The target is a nucleotidyltransferase from Microbacteriaceae.

Target sequence: MSISYTAEAVTLWVDDDVPSRMVWNGRRWRVSDMPTPLEDLAWSRVTHPPMIRGWRFQATNELGVSFVFDVIWSVSDREWSLVRVYD

Starting nanobody binder, numbered sequentially along the chain: EVQLVESGGGQVETGGSLRLSCQASGSTDSILIYAWFRQRPGKEREFVATIKRSSGRTTYGSSVKGRFTISRDNAKSTVYLQMNSLKPEDTAVYYCYAMYLGGESWGQGTQVTVSS

Predicted starting complex, target first:
């Protein structure tokens, strides 16, 4: 398993408080698993800032390419930021 | 920026085999996934196979699974498509594709023609 790190703004659609779609890298990505809140993962307890909101989810674009993504809400920029892409 | 150049297309009889190659150049360490797509006459471009550059994990379209094998050689920045048991419906322009951080690139395509 390999991890690519990034820090770029993404558009994230949230349906019933759960991510459903993302625009990233010029493509639409449909969430294709059950997203996991990042605050439920061990890394959020280590970095526990009070404003971290984030998700881990698998998403698939219209070409059939899939990755697992970590996105966080940037309080300072008021936007979703993609921070990791898992192979 | 990544550039992709396909080779290995040609004409082959039904039941035959053909091996496509795709040479990547530029920022090849940033590539997340290589893929092959194809466009059959009168149809939209369709997925054939993918390989993740680092892990080597592969996926295949249902019409080619068991007949086609994608592979890569990271030392040469090259991805391959071994096509066995070819059928007339495999006739298409085959495109190499790479997705990388910050973008994606397509090759110009190579024609594969499978005769009866």
């Amino acid at each position: 398993m390999s991890i690519s790190y990034t820090a770029e703004a993404v558009t994230l659609w949230v349906d019933d408080d759960v991510p459903s779609r993302m625009v990233w890298n010029g493509r639409r990505w449909r969430v294709s698993d059950m997203p996991t809140p990042l605050e439920d993962l061990a890394w959020s307890r280590v970095t526990h800032p009070p404003m971290i909101r984030g998700w881990r989810f698998q998403a698939t674009n219209e070409l059939g390419v899939s990755f697992v993504f970590d996105v966080i809400w940037s309080v300072s920029d008021r936007e979703w930021s993609l921070v990791r892409v898992y192979d | 920026e990544v550039q992709l150049v396909e080779s290995g297309g040609g004409q082959v009889e039904t039941g035959g085999s053909l091996r496509l190659s795709c040479q990547a150049s530029g920022s090849t360490d940033s590539i997340l996934i290589y893929a092959w797509f194809r466009q059959r006459p009168g149809k939209e471009r369709e997925f054939v196979a993918t390989i993740k550059r680092s892990s080597g994990r592969t996926t295949y379209g249902s019409s080619v699974k068991g007949r086609f094998t994608i592979s890569r050689d990271n030392a040469k920045s090259t991805v391959y498509l071994q096509m066995n048991s070819l059928k007339p419906e495999d006739t298409a322009v085959y495109y190499c594709y790479a997705m990388y951080l910050g973008g994606e690139s397509w090759g110009q395509g190579t024609q594969v023609t499978v005769s009866s």

Every structure and binding effect described here is a computational prediction rather than a measurement.

We begin with D29S+M99N+L101R in the binder. D29 has no steady partner, M99 rests against the target's W29, and L101 grazes the target's S4, Y5 and W24. In the presence of these substitutions, predicted binding appears greatly diminished, so the starting design remains the parent sequence. No reliable complex emerges. Putting polar side chains beside two tryptophans may cost hydrophobic contact, but the three effects cannot be separated.

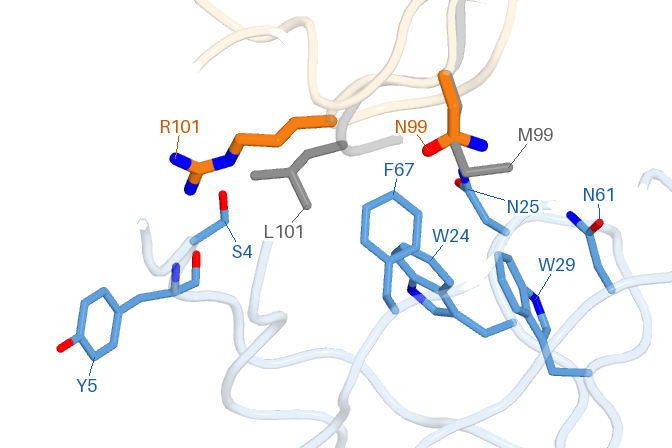
L101R and M99N, overlaid on the parent's pose near target W24 and W29, with old side chains gray, new ones orange and target residues blue. Here and below, any dashes link polar atoms that lie close in one sampled model; the discussion ignores those that don't recur across predictions.

The next variant is I33R+R53I+G102S. In the binder's first loop, CDR1, I33 lies against the target's V65 and F67. R53 has no stable contact, and G102 brushes the target's N25. The triple substitution severely compromises predicted affinity and is dropped. The binder's placement becomes uncertain. One plausible cause is the arginine at 33, since a charge is costly to bury against valine and phenylalanine.

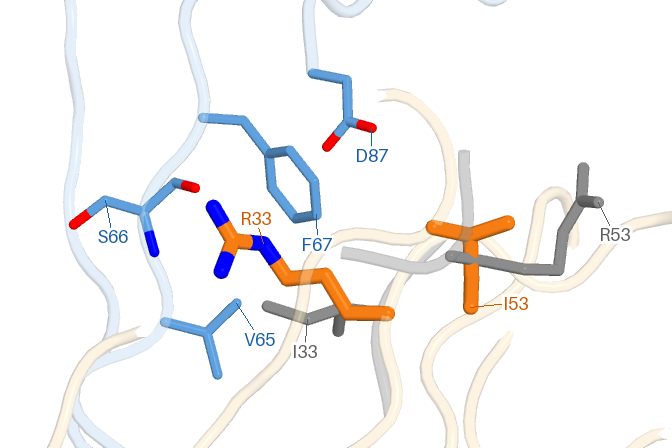
I33R and R53I, overlaid on the parent's pose beside target V65, F67 and D87.

Now take L32Y+S55A+Y97I. The binder's L32 sits on target F67, S55 hydrogen-bonds to target D87 through both backbone and side chain, and Y97 only skims target L63. Against the target, this entry is a large predicted regression from the parent sequence. It has no dependable binding geometry. Alanine lacks serine's hydroxyl and tyrosine is bulkier than leucine, but neither these changes nor Y97I can be singled out.

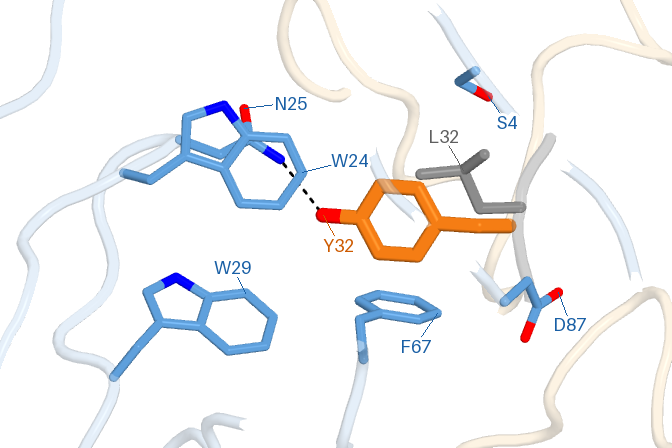
L32Y, with target W24, W29 and F67 among its neighbours.

S54D alters a CDR2 serine that lies just within reach of the target's D87. The modelled interaction between the target and this variant is essentially unaffected, and the parent sequence stays. The aspartate hydrogen-bonds to the target's S2 and nestles against it. That gain may be offset by bringing a negative charge toward the acidic D87.

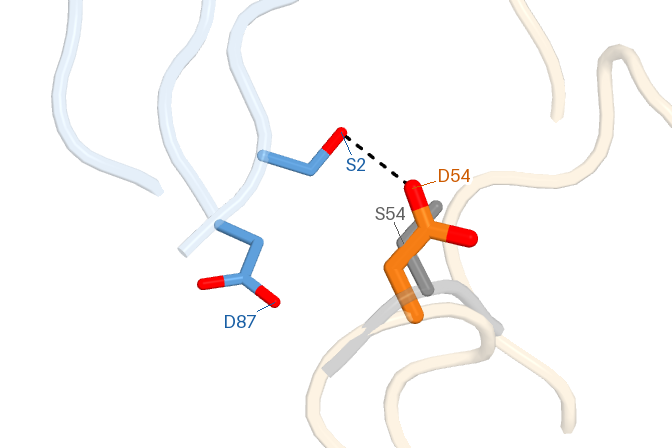
S54D beside target S2 and D87.

Let's talk about S54D+L101I+E104Q. This repeats the substitution near target D87, changes the leucine that grazes target S4, Y5 and W24, and neutralizes E104, which forms a salt bridge with target R27. The combination is predicted to help binding, and it becomes the parent sequence.

I101 now packs against target S4 and W24. D54 bonds to target S2 despite the like charge of D87 nearby, while Q104 keeps only slight contact with target N25 and R27. Elsewhere, the binder's F47 and T50 settle onto target L63. Its K52 trades packing on target D87 for a salt bridge, and its S55 loses both hydrogen bonds to that residue. Because S54D alone is neutral, the gain probably requires at least one of the other substitutions, perhaps through closer packing at 101.

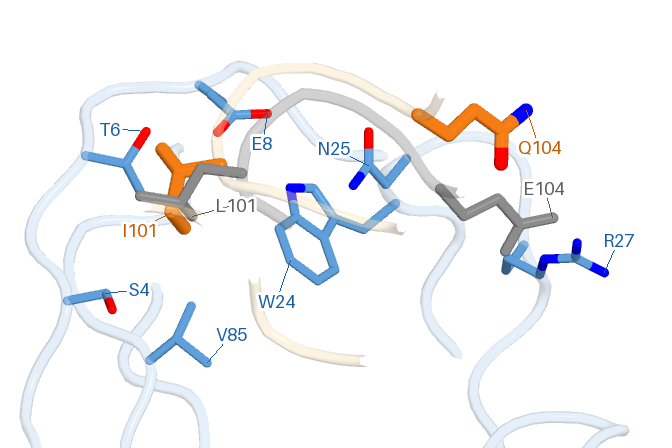
L101I and E104Q, with target S4, W24, N25 and R27 among the residues drawn.

I101R replaces the CDR3 isoleucine that rests on the target's S4 and W24. With arginine here, predicted binding appears sharply diminished, and I101 is kept. The variant cannot be placed reliably. This site probably prefers a compact hydrocarbon to a long, charged side chain, which also fits the earlier variant containing L101R.

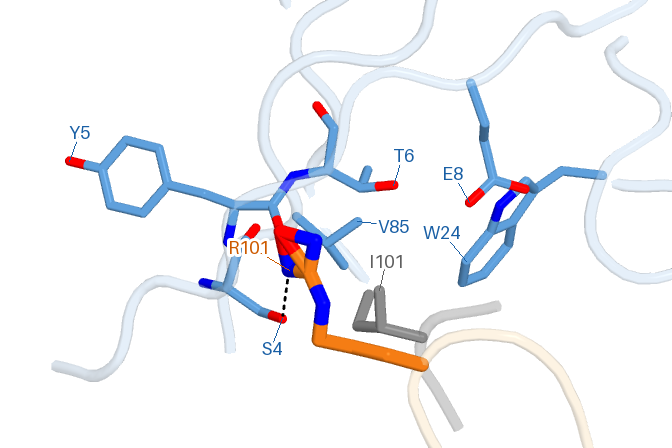
I101R near target S4, Y5, E8 and W24.

K52M changes a binder residue with several roles. The lysine lies against target F67, hydrogen-bonds to the backbone of target S66 and forms a salt bridge with target D87. The substitution heavily compromises computed affinity and is set aside. No well-defined complex results. Methionine can mimic lysine's hydrocarbon stem but not its charged tip, so the polar interactions are probably what is missed.

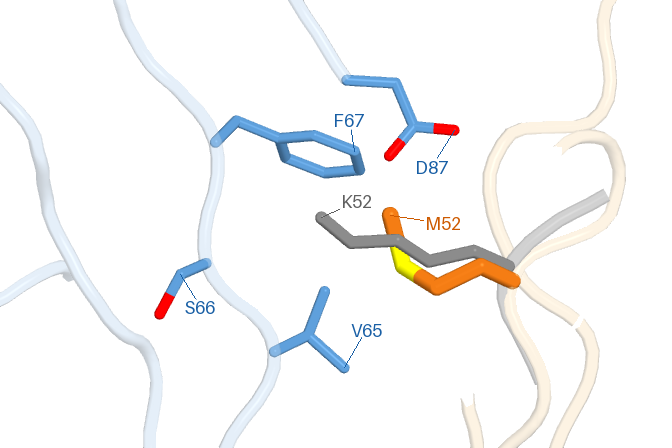
K52M beside target V65, S66, F67 and D87.

In L32I+T50D+K52R, the same lysine changes together with L32, which contacts target W24 and F67, and T50, which contacts target L63 and V65. This entry is predicted to fall far behind the parent sequence. Its orientation on the target is unresolved. Retaining a positive charge at 52 is not enough in this combination. Arginine may fit poorly, aspartate may be unwelcome beside hydrophobic residues, or isoleucine's branching may disturb position 32.

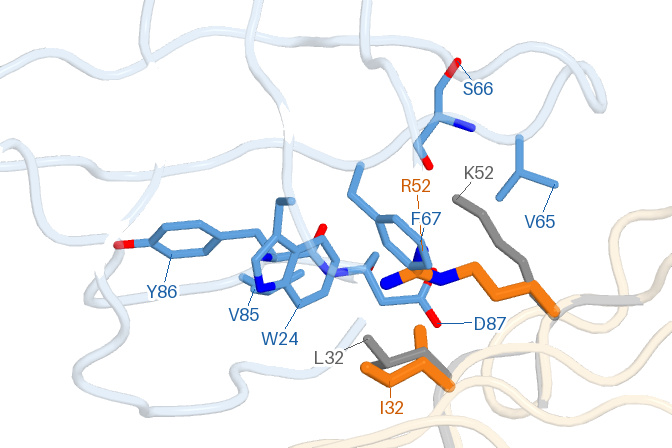
K52R and L32I, overlaid on the parent's pose near target W24, S66, F67 and D87.

Y97S shortens a CDR3 tyrosine that, in the current parent sequence, hydrogen-bonds to the target's R27. The predicted interaction with the target suffers badly, so tyrosine stays. The model finds no convincing arrangement for the pair. Serine also has a hydroxyl, but probably cannot carry it far enough to reach the arginine, and it leaves the ring's space empty.

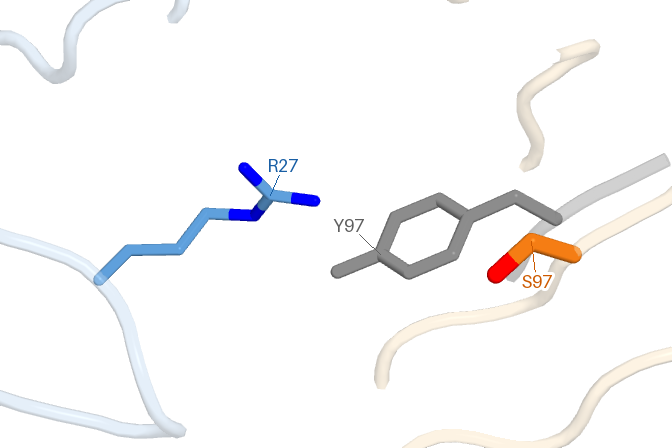
Y97S and target R27.

Let's turn to L32F+G102L+G103L. The binder's L32 rests on target W24 and F67, G102 lightly touches target E8 and N25, and G103 makes a backbone hydrogen bond to N25. The set is predicted to hurt binding greatly and is discarded. No trustworthy pose is found. Glycine allows tight turns and close approach, so two leucines could distort CDR3, although crowding at 32 is also possible.

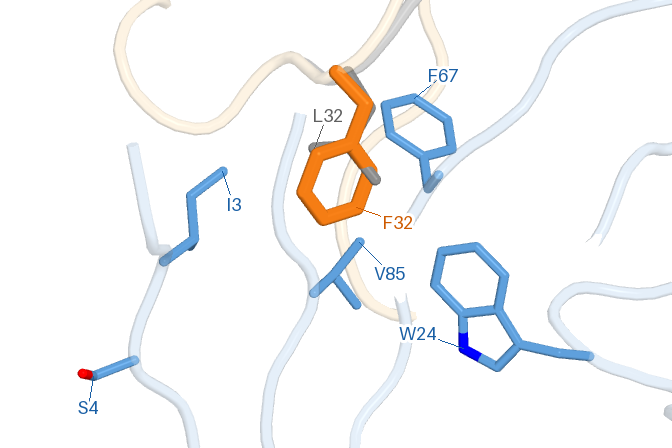
L32F among target residues including W24, F67 and V85.

Y97K+Y100R+I101S changes three CDR3 residues. Y97 bonds to target R27, the backbone of Y100 bonds to target N25, and I101 leans on target S4 and W24. With these substitutions, modelled binding appears much weaker, and the parent sequence stands. The binding mode is left undetermined. Lysine could repel the target's R27 and serine offers little surface to its W24, but the blame cannot be divided.

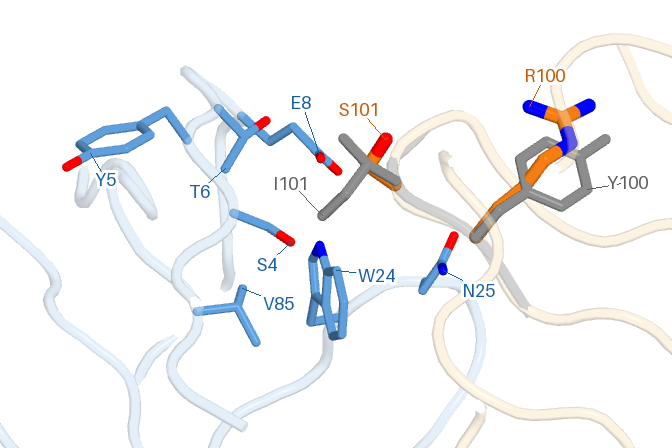
I101S and Y100R, overlaid on the parent's pose near target S4, W24 and N25.

I33F puts an aromatic ring in place of the isoleucine touching the target's V65 and F67. The substitution strongly boosts predicted affinity, and this variant becomes the parent sequence. F33 keeps both contacts and also reaches target L63, while the binder's Y97 now packs against target R27. The larger side chain probably covers this hydrophobic patch more completely, a reading consistent with the poor showing of the variant carrying I33R.

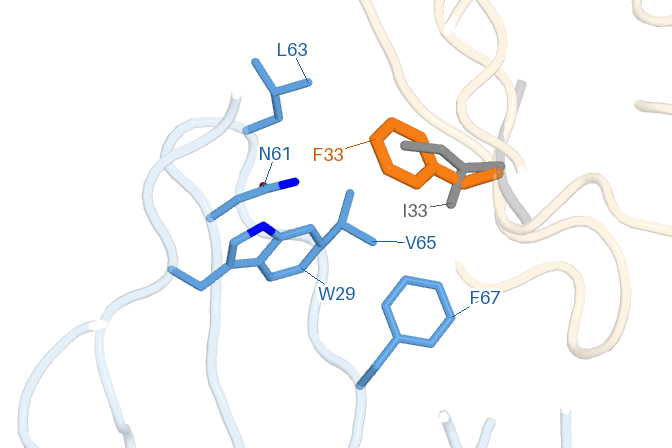
I33F against target L63, V65 and F67.

Consider L32Y+Y100F+G103Y. The binder's L32 contacts target W24 and F67, while Y100 and G103 both bond to target N25 through their backbones. This entry marks a steep predicted decline from the parent sequence. No credible docking geometry remains. Extra bulk at 32 or 103 may be responsible. Each variant so far that alters L32 fares poorly, but always with other substitutions present.

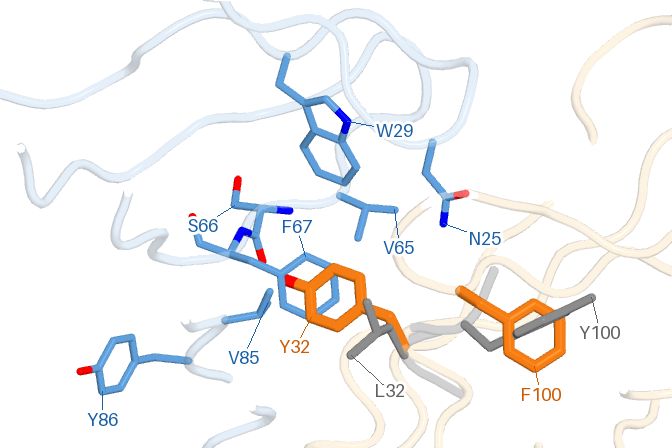
L32Y and Y100F, overlaid on the parent's pose near target N25, W29 and F67.

Y100I changes only the tyrosine whose backbone bonds to the target's N25. The computed interaction between the target and this variant suffers, and Y100 is retained. I100 still makes the same hydrogen bond, so the contacts do not explain the loss. An effect on the shape of CDR3 is one possibility.

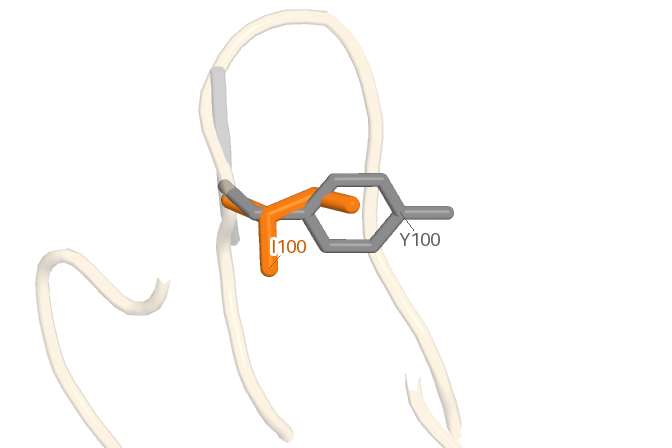
Y100I, with no target residue close enough to be drawn.

Let's talk about K52Y. The binder's lysine now lies along target V65 and F67, still bonding to the S66 backbone and pairing with D87. Tyrosine is predicted to hurt binding substantially and is not adopted. The complex loses any clear pose. As with methionine, hydrophobic surface seems unable to replace a charged tip on a slender, flexible chain.

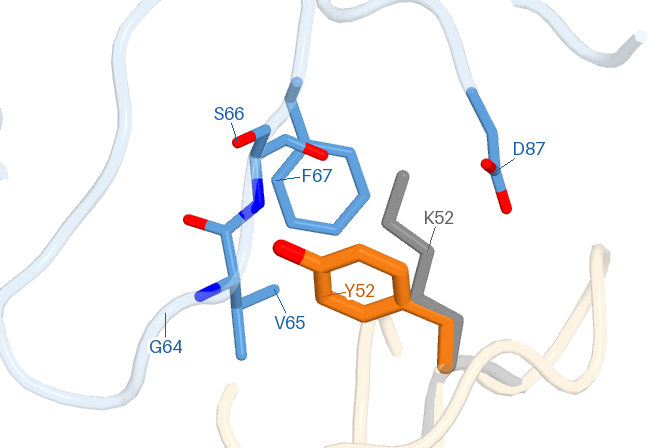
K52Y, overlaid on the parent's pose beside target V65, S66, F67 and D87.

In T50M+D54E+Y97S, the binder residues being replaced touch three sites. T50 meets target L63 and V65, D54 bonds to target S2 near D87, and Y97 both bonds to and packs against target R27. In the presence of these substitutions, predicted binding appears far weaker, leaving the parent sequence in place. The binder has no secure position. Y97S is very damaging alone in an earlier parent and could account for this, so we learn little about the other two.

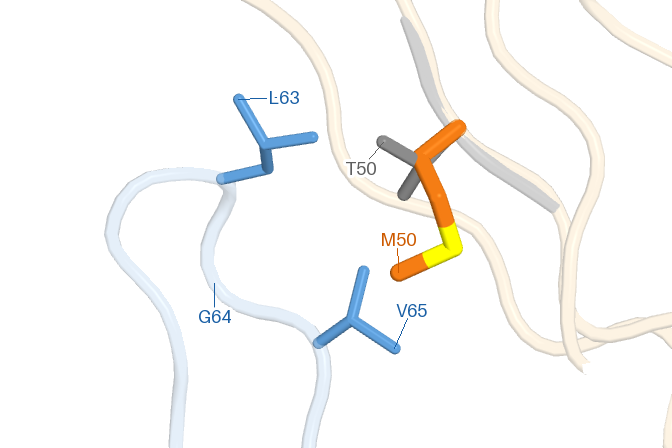
T50M, overlaid on the parent's pose beside target L63, G64 and V65.

S55V replaces a CDR2 serine that now makes only glancing contact with the target's D87. The substitution leaves predicted affinity about the same and is not carried forward. V55 packs against target D87, as does the binder's K52. With serine's original hydrogen bonds already gone, there is probably little to lose, and a nonpolar contact with aspartate offers little to gain.

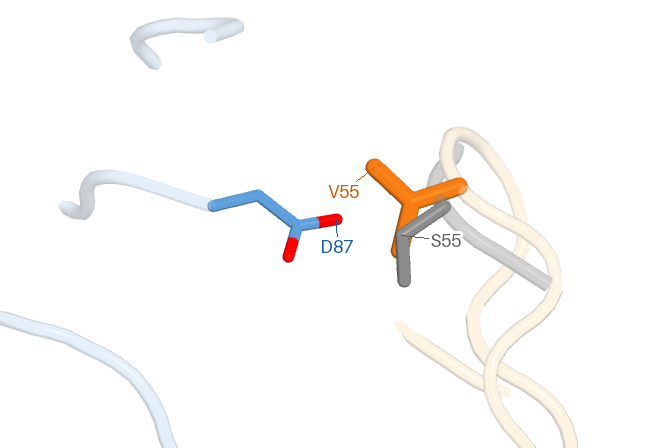
S55V next to target D87.

The best design overall carries I33F+S54D+L101I+E104Q. It is predicted to bind far better than the starting design, although its modelled interface is only moderately confident.

Final sequence: EVQLVESGGGQVETGGSLRLSCQASGSTDSILFYAWFRQRPGKEREFVATIKRDSGRTTYGSSVKGRFTISRDNAKSTVYLQMNSLKPEDTAVYYCYAMYIGGQSWGQGTQVTVSS

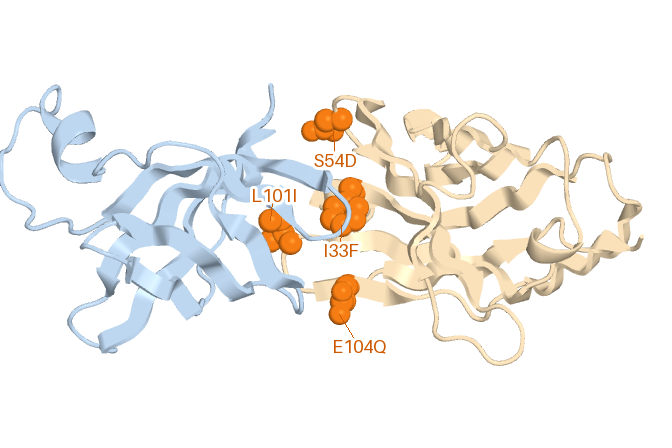
The final complex, with the target pale blue, the binder pale orange and side chains that differ from the start as orange spheres.

The predictions favor broad hydrophobic coverage of the target's L63, V65 and F67. Phenylalanine at binder position 33 gives the clearest single gain, and L32, F37, F47 and T50 also pack on this patch. The binder's M99 and I101 supply nonpolar contact around target W24, with M99 extending to W29.

Among polar contacts, the models favor lysine at binder position 52, serving the target's S66 backbone and D87, and tyrosine at 97, reaching target R27. They also prefer tyrosine to isoleucine at 100. The binder's G102 and G103 make backbone hydrogen bonds to target E8 and N25, so retaining glycine is prudent, though neither is tested alone. Positions 54 and 55 appear more tolerant, and the salt bridge from 104 can be given up in the right combination.

The predictions argue most directly against removing the charge at binder position 52, shortening 97 to serine and placing arginine at 101. Variants with several substitutions suggest, less firmly, avoiding charges against the hydrophobic patch and added bulk at 32, 102 or 103.